Minibinder variants against a Lachnospiraceae AMP-dependent synthetase/ligase domain-containing protein

The target was an AMP-dependent synthetase/ligase domain-containing protein from Lachnospiraceae.

Target sequence: MVRKKIGVVMETIQEKIEKSFKENSPRIAIKKGEKNTTYSELYNEVKILSFNISNVWPEQRKYLLVWCDEIENTIKALLACLLSNNIAIPISKDYTEERIQHLQETYTIDGILVDRDKKMVLKILDF

Starting binder sequence: NIKEIDLYSEEAVKKRLEYYKKLYEELKKKGPNSKEDIYVLKEIEGAIKIYEEVLELIKKRKKKQ

The predicted pose of the binder on its target:
């Protein structure tokens, strides 16, 4: 996170996101069928994910495919990439392994975020 | 090579927290003799606080499952 000196400094994107979550904490952020996710619940999970992504790559921006079945998990992964200073590349859950392989051959892809039931798995790729 | 990590896993966070706690104790035992030593101890203290917060968040998530 980059912070500038007070006086001419605007809030960082991370600070703006934190403020938004605090201001909306009990409200519903994601509505999916009968399951609702509040802003507080969403932010708490995003903090876990972003923290653990940062532990894998603390110094470098990485390119991460987001390949999730559930929209709420896509949102969490996208926010986690943003808060950990990484580049998210969301792809349709309907992508095949073959199509993903072609992306890896064409572009620098450092990892893949995949939801699996109650888990968010980061697949760390070799170059 | 592909390595997979569950980003909600408590174990990795606990391992890193234990590492920082041990490092803190070792550096404290040697005695902070300079402004730089004190700054390093404060940084490690800050890291410990963050790791403890994340562990609490993981615990909260598990209770809701």
């Amino acid at each position: 996170m980059v912070r500038k000196k007070i006086g001419v400094v605007m809030e960082t994107i991370q600070e703006k996101i934190e403020k938004s979550f605090k201001e909306n904490s009990p409200r519903i952020a994601i509505k999916k069928g009968e399951k609702n996710t509040t802003y507080s619940e969403l932010y708490n999970e995003v903090k876990i994910l972003s923290f653990n992504i940062s532990n894998v790559w603390p110094e470098q921006r990485k390119y991460l495919l987001v390949w999730c079945d559930e929209i709420e998990n896509t949102i969490k992964a996208l926010l986690a990439c943003l808060l950990s200073n990484n580049i998210a590349i969301p792809i349709s859950k309907d992508y095949t392994e073959e199509r993903i392989q072609h992306l890896q051959e064409t572009y620098t892809i450092d990892g893949i975020l995949v939801d699996r039931d109650k888990k968010m798995v980061l697949k760390i790729l070799d170059f | 090579n592909i390595k997979e990590i569950d980003l909600y896993s408590e174990e990795a966070v606990k391992k890193r927290l234990e590492y920082y706690k041990k490092l803190y104790e070792e550096l404290k035992k040697k005695g902070p003799n300079s402004k730089e030593d004190i700054y390093v101890l404060k940084e490690i203290e800050g890291a410990i606080k963050i790791y403890e917060e994340v562990l609490e968040l993981i615990k909260k998530r598990k209770k809701k499952q």

All structures and changes in binding described here were predicted by a computational model, and none was measured.

1. E4D with Q65A scored below the starting design, which remained the running best. In the binder's strand, E4 had formed a salt bridge with target R116 and rested against V121 and K123. The shorter aspartate kept V121 but paired with K123 instead of R116. At the binder's C-terminus, alanine gave up most of Q65's contact with target K118. Either change could have been responsible.

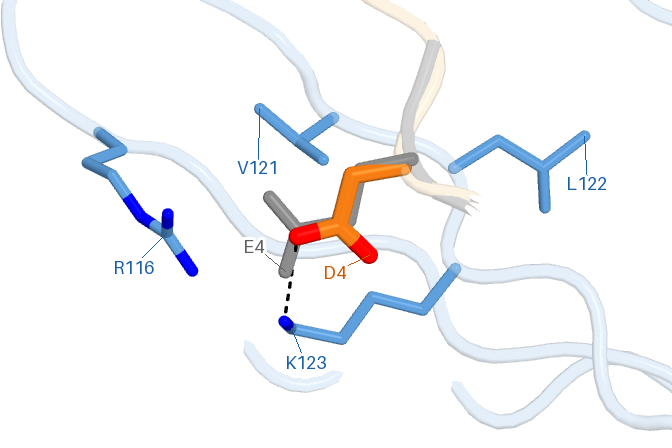
E4D beside target R116, V121 and K123, with the old side chain in gray, the new one in orange and target residues in blue. Throughout, dashed lines are the polar contacts of just the one model drawn; the description keeps to bonds found in a majority of the models.

2. Y8G was predicted to be very harmful. In the loop after the binder's strand, Y8 had hydrogen-bonded to target E45 and nestled among E45, I48, L49, K119 and M120. The glycine variant could not be placed reliably on the target, which suggested that removing the side chain had removed an anchor.

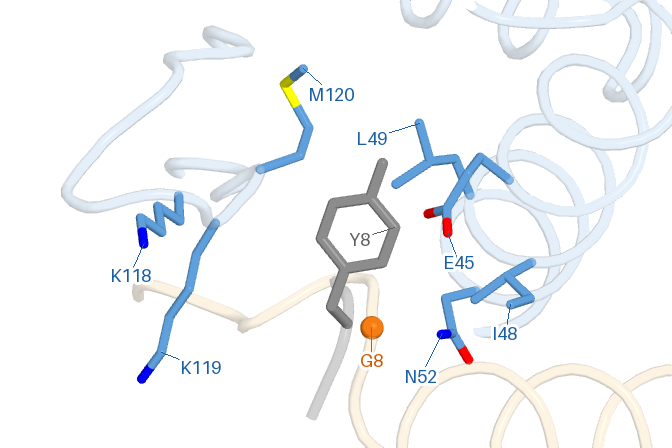
Y8G among target E45, I48, L49, K119 and M120.

3. With L7Y, the modelled interface deteriorated sharply. The binder's L7 had sat among target L49, N52, I53 and L122, with its backbone hydrogen-bonded to N52 and M120. No dependable binding arrangement emerged for tyrosine, whose ring and hydroxyl were probably too bulky and polar for this largely hydrophobic pocket.

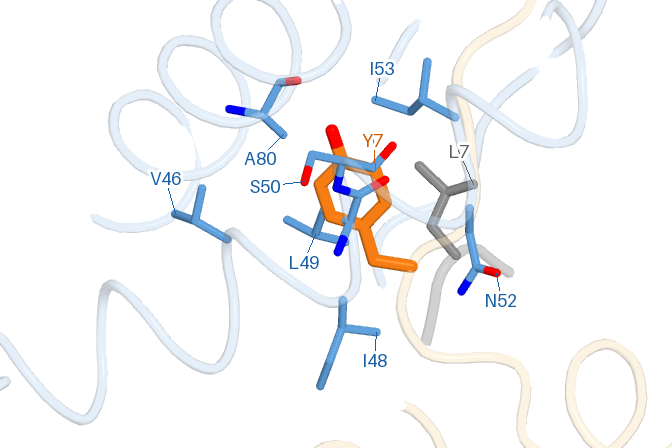
L7Y laid onto the earlier design's pose, near target L49, N52 and I53.

4. L7M with L57A scored far below the running best. Methionine kept L7's contacts and added packing against target M120 and V121. On the binder's second helix, L57 had lain against target N44, K47 and I48, whereas alanine touched I48 and made a backbone hydrogen bond to N44. Binder D6 and Q65 also lost target K119 and K118, respectively. Reduced helix packing and methionine's flexibility were both plausible costs, but could not be separated.

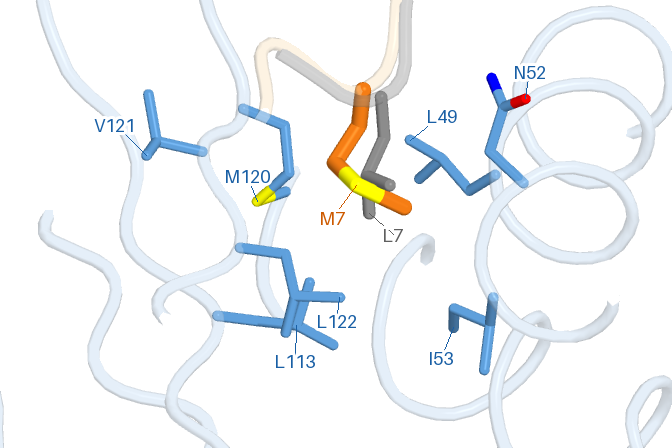
L7M among target L49, N52, I53, M120, V121 and L122.

5. D6V made the design much less likely to bind, by the model. D6, at the end of the binder's strand, had leaned on target K119, and the valine variant yielded no trustworthy complex. A negative charge near that lysine may have mattered, although the contact alone did not explain so large an effect.

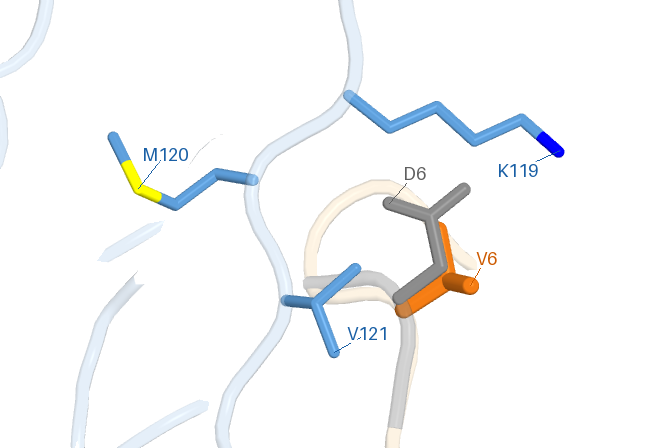
D6V next to target K119, M120 and V121.

6. I50E was predicted to be helpful and was carried forward in the new running best. Like isoleucine, glutamate at this second-helix position lay against target F51, and binder V54 gained a contact with target I48. Glutamate may have suited the site by offering its methylene groups to the ring and its charge to solvent, but the contacts gave no firm explanation.

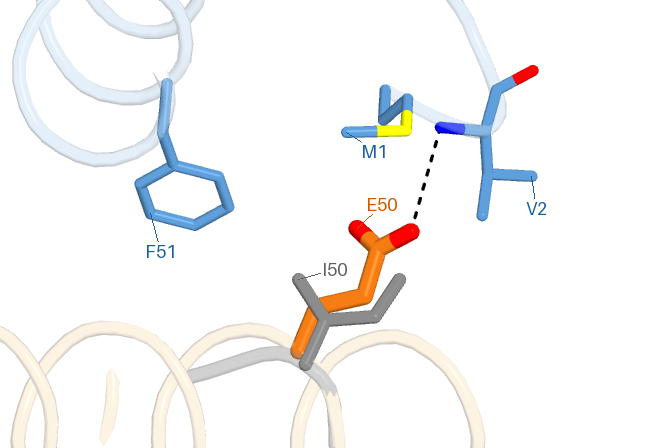
I50E with target M1, V2 and F51.

7. V54Y was expected to reduce affinity relative to the I50E design. Valine on the second helix had fitted against target I48 and F51, while tyrosine lay against K47 and F51. Binder S9 and R16 gained contacts, but Y8 lost target I48, L57 lost target K47, and Y51 lost its hydrogen bond to target N55. The large ring appeared to unsettle its neighbours.

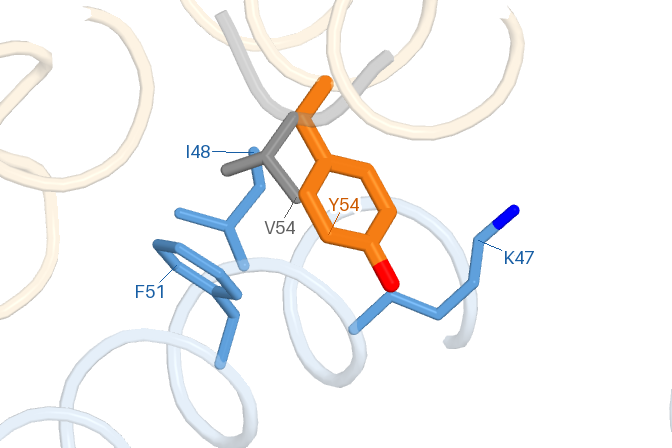
V54Y facing target K47, I48 and F51.

8. Y8F scored below the running best. Phenylalanine touched the same target residues as tyrosine but could not hydrogen-bond to target E45. Since only the hydroxyl had been removed, that bond seemed to contribute beyond the packing of the ring.

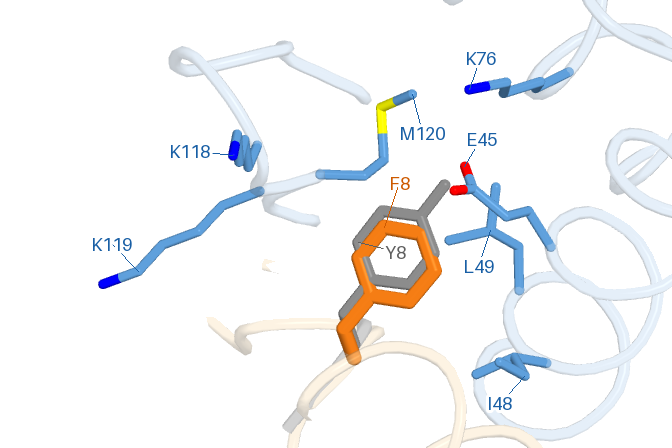
Y8F surrounded by target E45, I48, L49, K119 and M120.

9. E53Y was predicted to be harmless but no help, and was not kept. On the binder's second helix, E53's salt bridge with target K47 gave way to tyrosine packing against that lysine. Binder E50 took up a salt bridge with K47, which may have compensated.

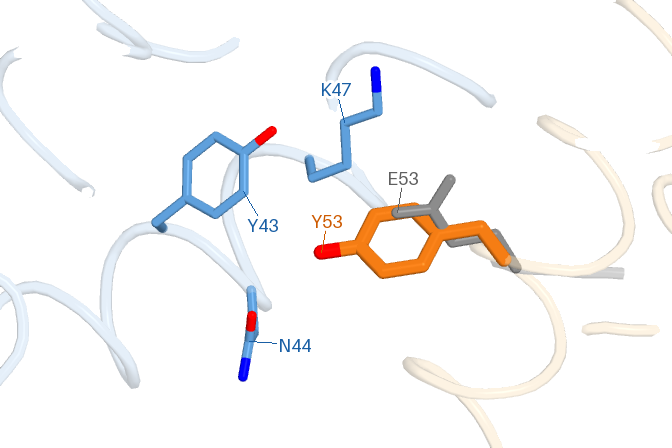
E53Y near target Y43, N44 and K47.

10. Y51S with R61Y scored about level with the running best, which stayed unchanged. Serine lost Y51's hydrogen bond to target N55 and most of its contact with target F51. Y61 still lay against target E45, but without arginine's salt bridge to it or hydrogen bond to the target K118 backbone. Binder N1 and Y8 also lost contacts, while R16 gained a hydrogen bond to target N55. The contacts did not explain why these losses were tolerated.

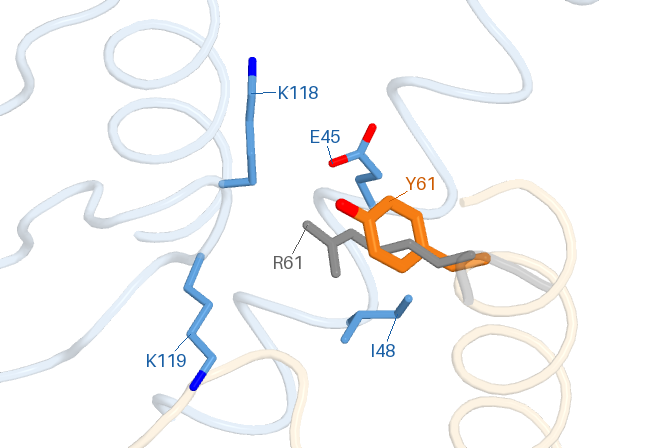
R61Y beside target E45, I48, K118 and K119.

11. The modelled interface deteriorated with L57E. Glutamate stayed against target N44 and I48 and hydrogen-bonded to N44, but lost leucine's contact with target K47. The backbone bond between binder N1 and target D126 also disappeared. Placing a charge beside hydrophobic I48 probably cost more than the new hydrogen bond returned.

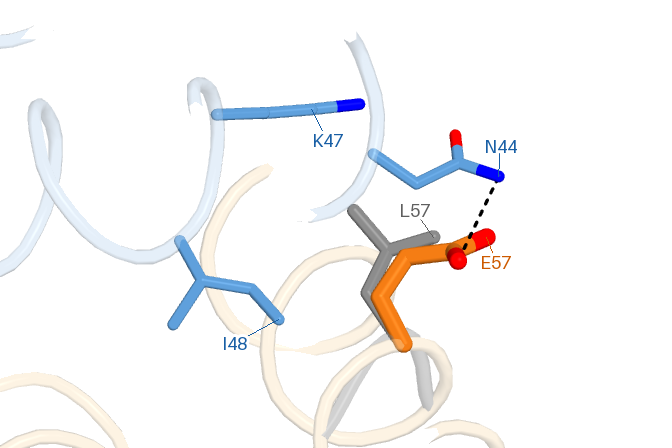
L57E opposite target N44, K47 and I48.

12. I2P with V13L was expected to enhance affinity, and both mutations joined I50E in the running best. On the binder's first helix, V13 had only grazed target N52, whereas the longer leucine reached F51, N52 and N55. Proline exchanged I2's packing against target L125 for a faint contact with I124. Binder V54 gained target K47, while N1 lost its bond to target D126 and L7 lost target L49. Leucine's reach was a plausible source of the gain, but neither mutation was tested alone.

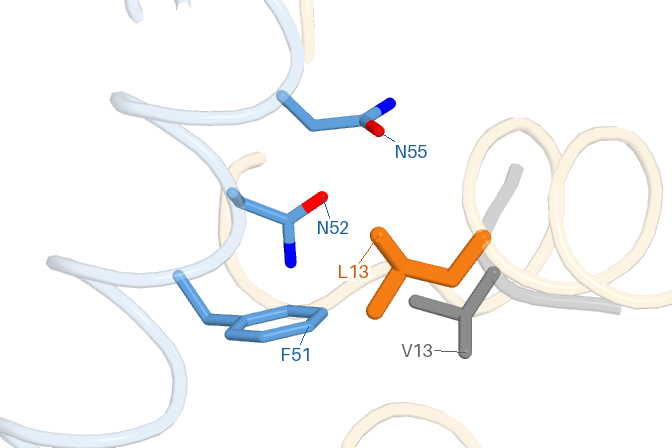
V13L alongside target F51, N52 and N55.

13. Y51S, this time alone, was predicted to be harmful. Serine again lost the hydrogen bond to target N55 and scarcely reached target F51. Binder L13 lost target N52 and N55, and V54 lost target K47, although L7 and R16 gained contacts. Tyrosine may have supported the packing around L13, which variant 10 lacked, or R61Y may have offset the cost there.

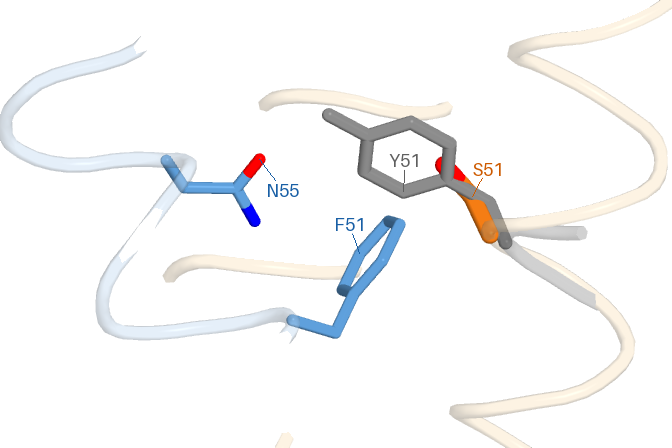
Binder mutation Y51S with target F51 and N55.

14. E50N with V54I left predicted binding about the same and was not adopted. Asparagine stayed against target F51, and isoleucine kept target I48 and F51 but not K47. Binder L7 regained target L49, while Y8 and L13 shed some packing. In this pairing, position 50 apparently needed no charge, and position 54 had room for a slightly larger aliphatic group.

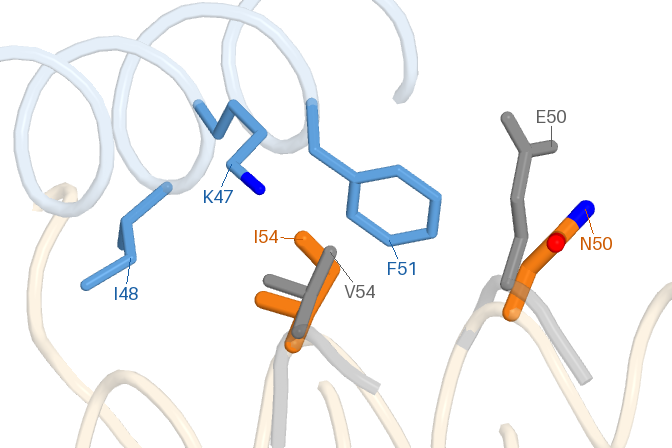
V54I and E50N near target K47, I48 and F51.

15. Y8Q with R16E made binding far less likely, by the model. Glutamine hydrogen-bonded to target E45 and the M120 backbone, but lost the ring's packing against E45, I48 and K119. Binder R16 had only brushed target N55, and glutamate there made no lasting contact. Binder D6, L13 and V54 also lost contacts. Loss of the ring fitted the earlier results at position 8, though the charge reversal could have contributed.

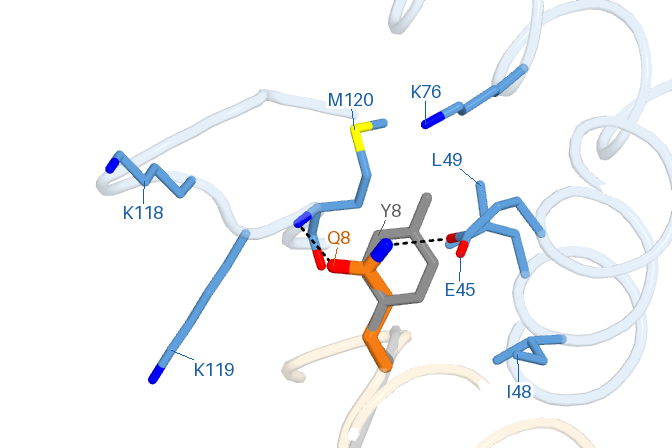
Y8Q amid target E45, I48, L49, K119 and M120.

16. K28I was predicted to be neutral and was not kept. Neither lysine nor isoleucine at this first-helix position made steady contact with the target, which probably explained the indifference.

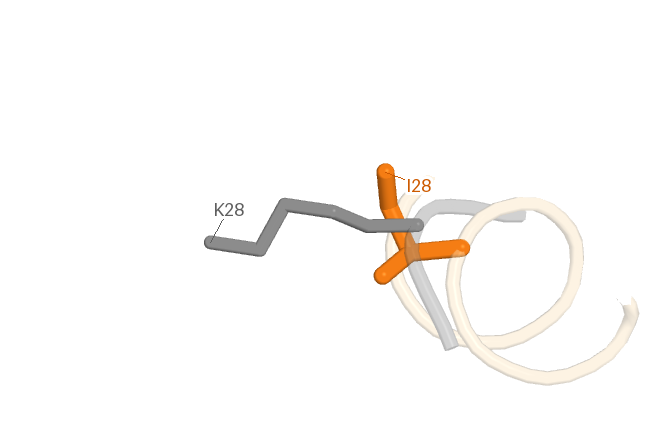
K28I on the binder, with no target residue close enough to be drawn.

17. L7R with L13M scored far below the running best. L7 had been tucked against target N52, I53, M120 and L122, and L13 against target F51, N52 and N55. The model could not position the variant with confidence. Arginine's charge in a hydrophobic pocket was the likelier problem, but the effect of L13M was not isolated.

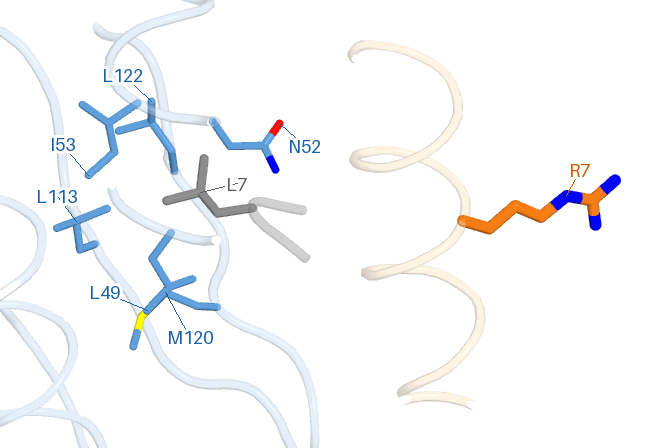
L7R laid onto the earlier design's pose, among target N52, I53, M120 and L122.

18. L57I was predicted to be harmless, without displacing the running best. Isoleucine held target N44 and I48 but not K47, and among other shifts binder K64 lost its salt bridge with target E41. L57E had also lost K47, so hydrophobic character beside I48 seemed to matter more than reaching the lysine.

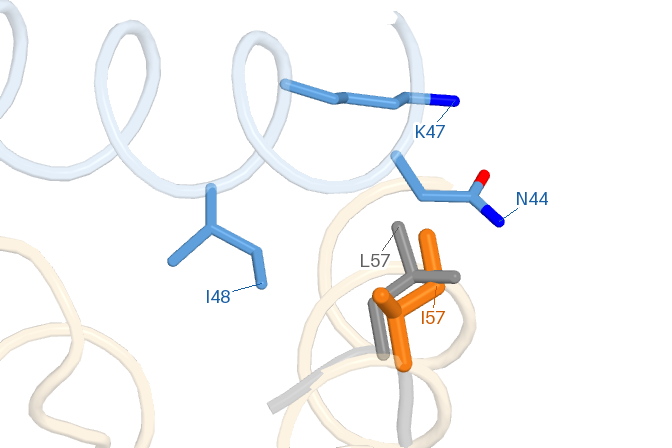
L57I facing target N44, K47 and I48.

19. Y8K was expected to reduce affinity greatly. Lysine formed a salt bridge with target E45 and touched L49, but gave up I48, K119 and M120. Binder D6 and R61 also lost contacts, while I5 and L7 gained some. Pairing with E45 apparently could not replace the broad surface of an aromatic ring.

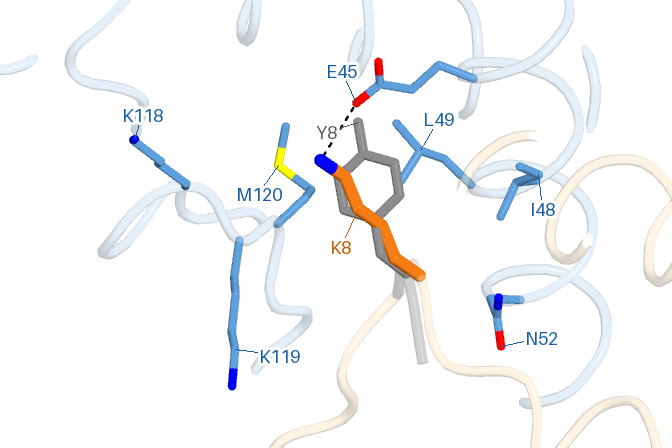
Y8K with target E45, I48, L49, K119 and M120.

The best design overall was variant 12, which carried I2P, V13L and I50E. It scored above the starting design, and its interface was predicted with confidence.

Final binder sequence: NPKEIDLYSEEALKKRLEYYKKLYEELKKKGPNSKEDIYVLKEIEGAIKEYEEVLELIKKRKKKQ

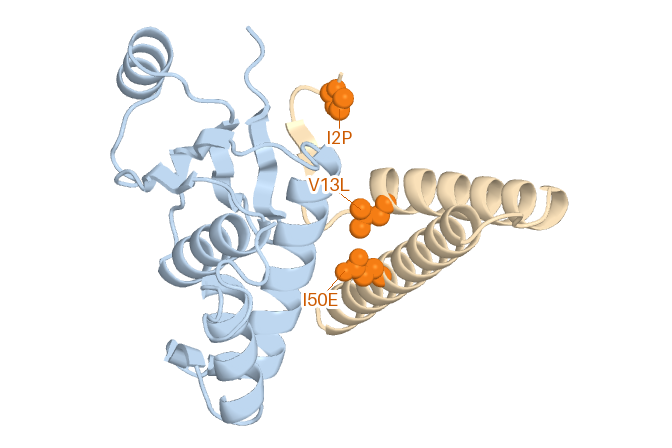
The whole final complex, with the target in pale blue, the binder in pale orange and the side chains changed by I2P, V13L and I50E as orange spheres.

The predictions favored a binder whose K3, I5 and L7 paired backbone to backbone with target I124, L122 and M120, with positions 7 and 8 as the apparent anchors. Position 7 did best as leucine against target I53 and L122. Position 8 did best as tyrosine, with its ring against target I48, L49, K119 and M120 and its hydroxyl bonded to E45. Aspartate was strongly preferred to valine at position 6.

Along the target helix from N44 to N55, the predictions favored moderately sized aliphatic side chains at binder positions 54 and 57, a polar residue at 50, and leucine at 13 (introduced with proline at 2) alongside tyrosine at 51. The salt bridges from binder positions 53, 61 and 64 each appeared dispensable in the variants tried. The changes to avoid, by the model, were a bulky or charged residue at 7, loss of the ring or hydroxyl at 8, a large aromatic at 54 and a negative charge at 57.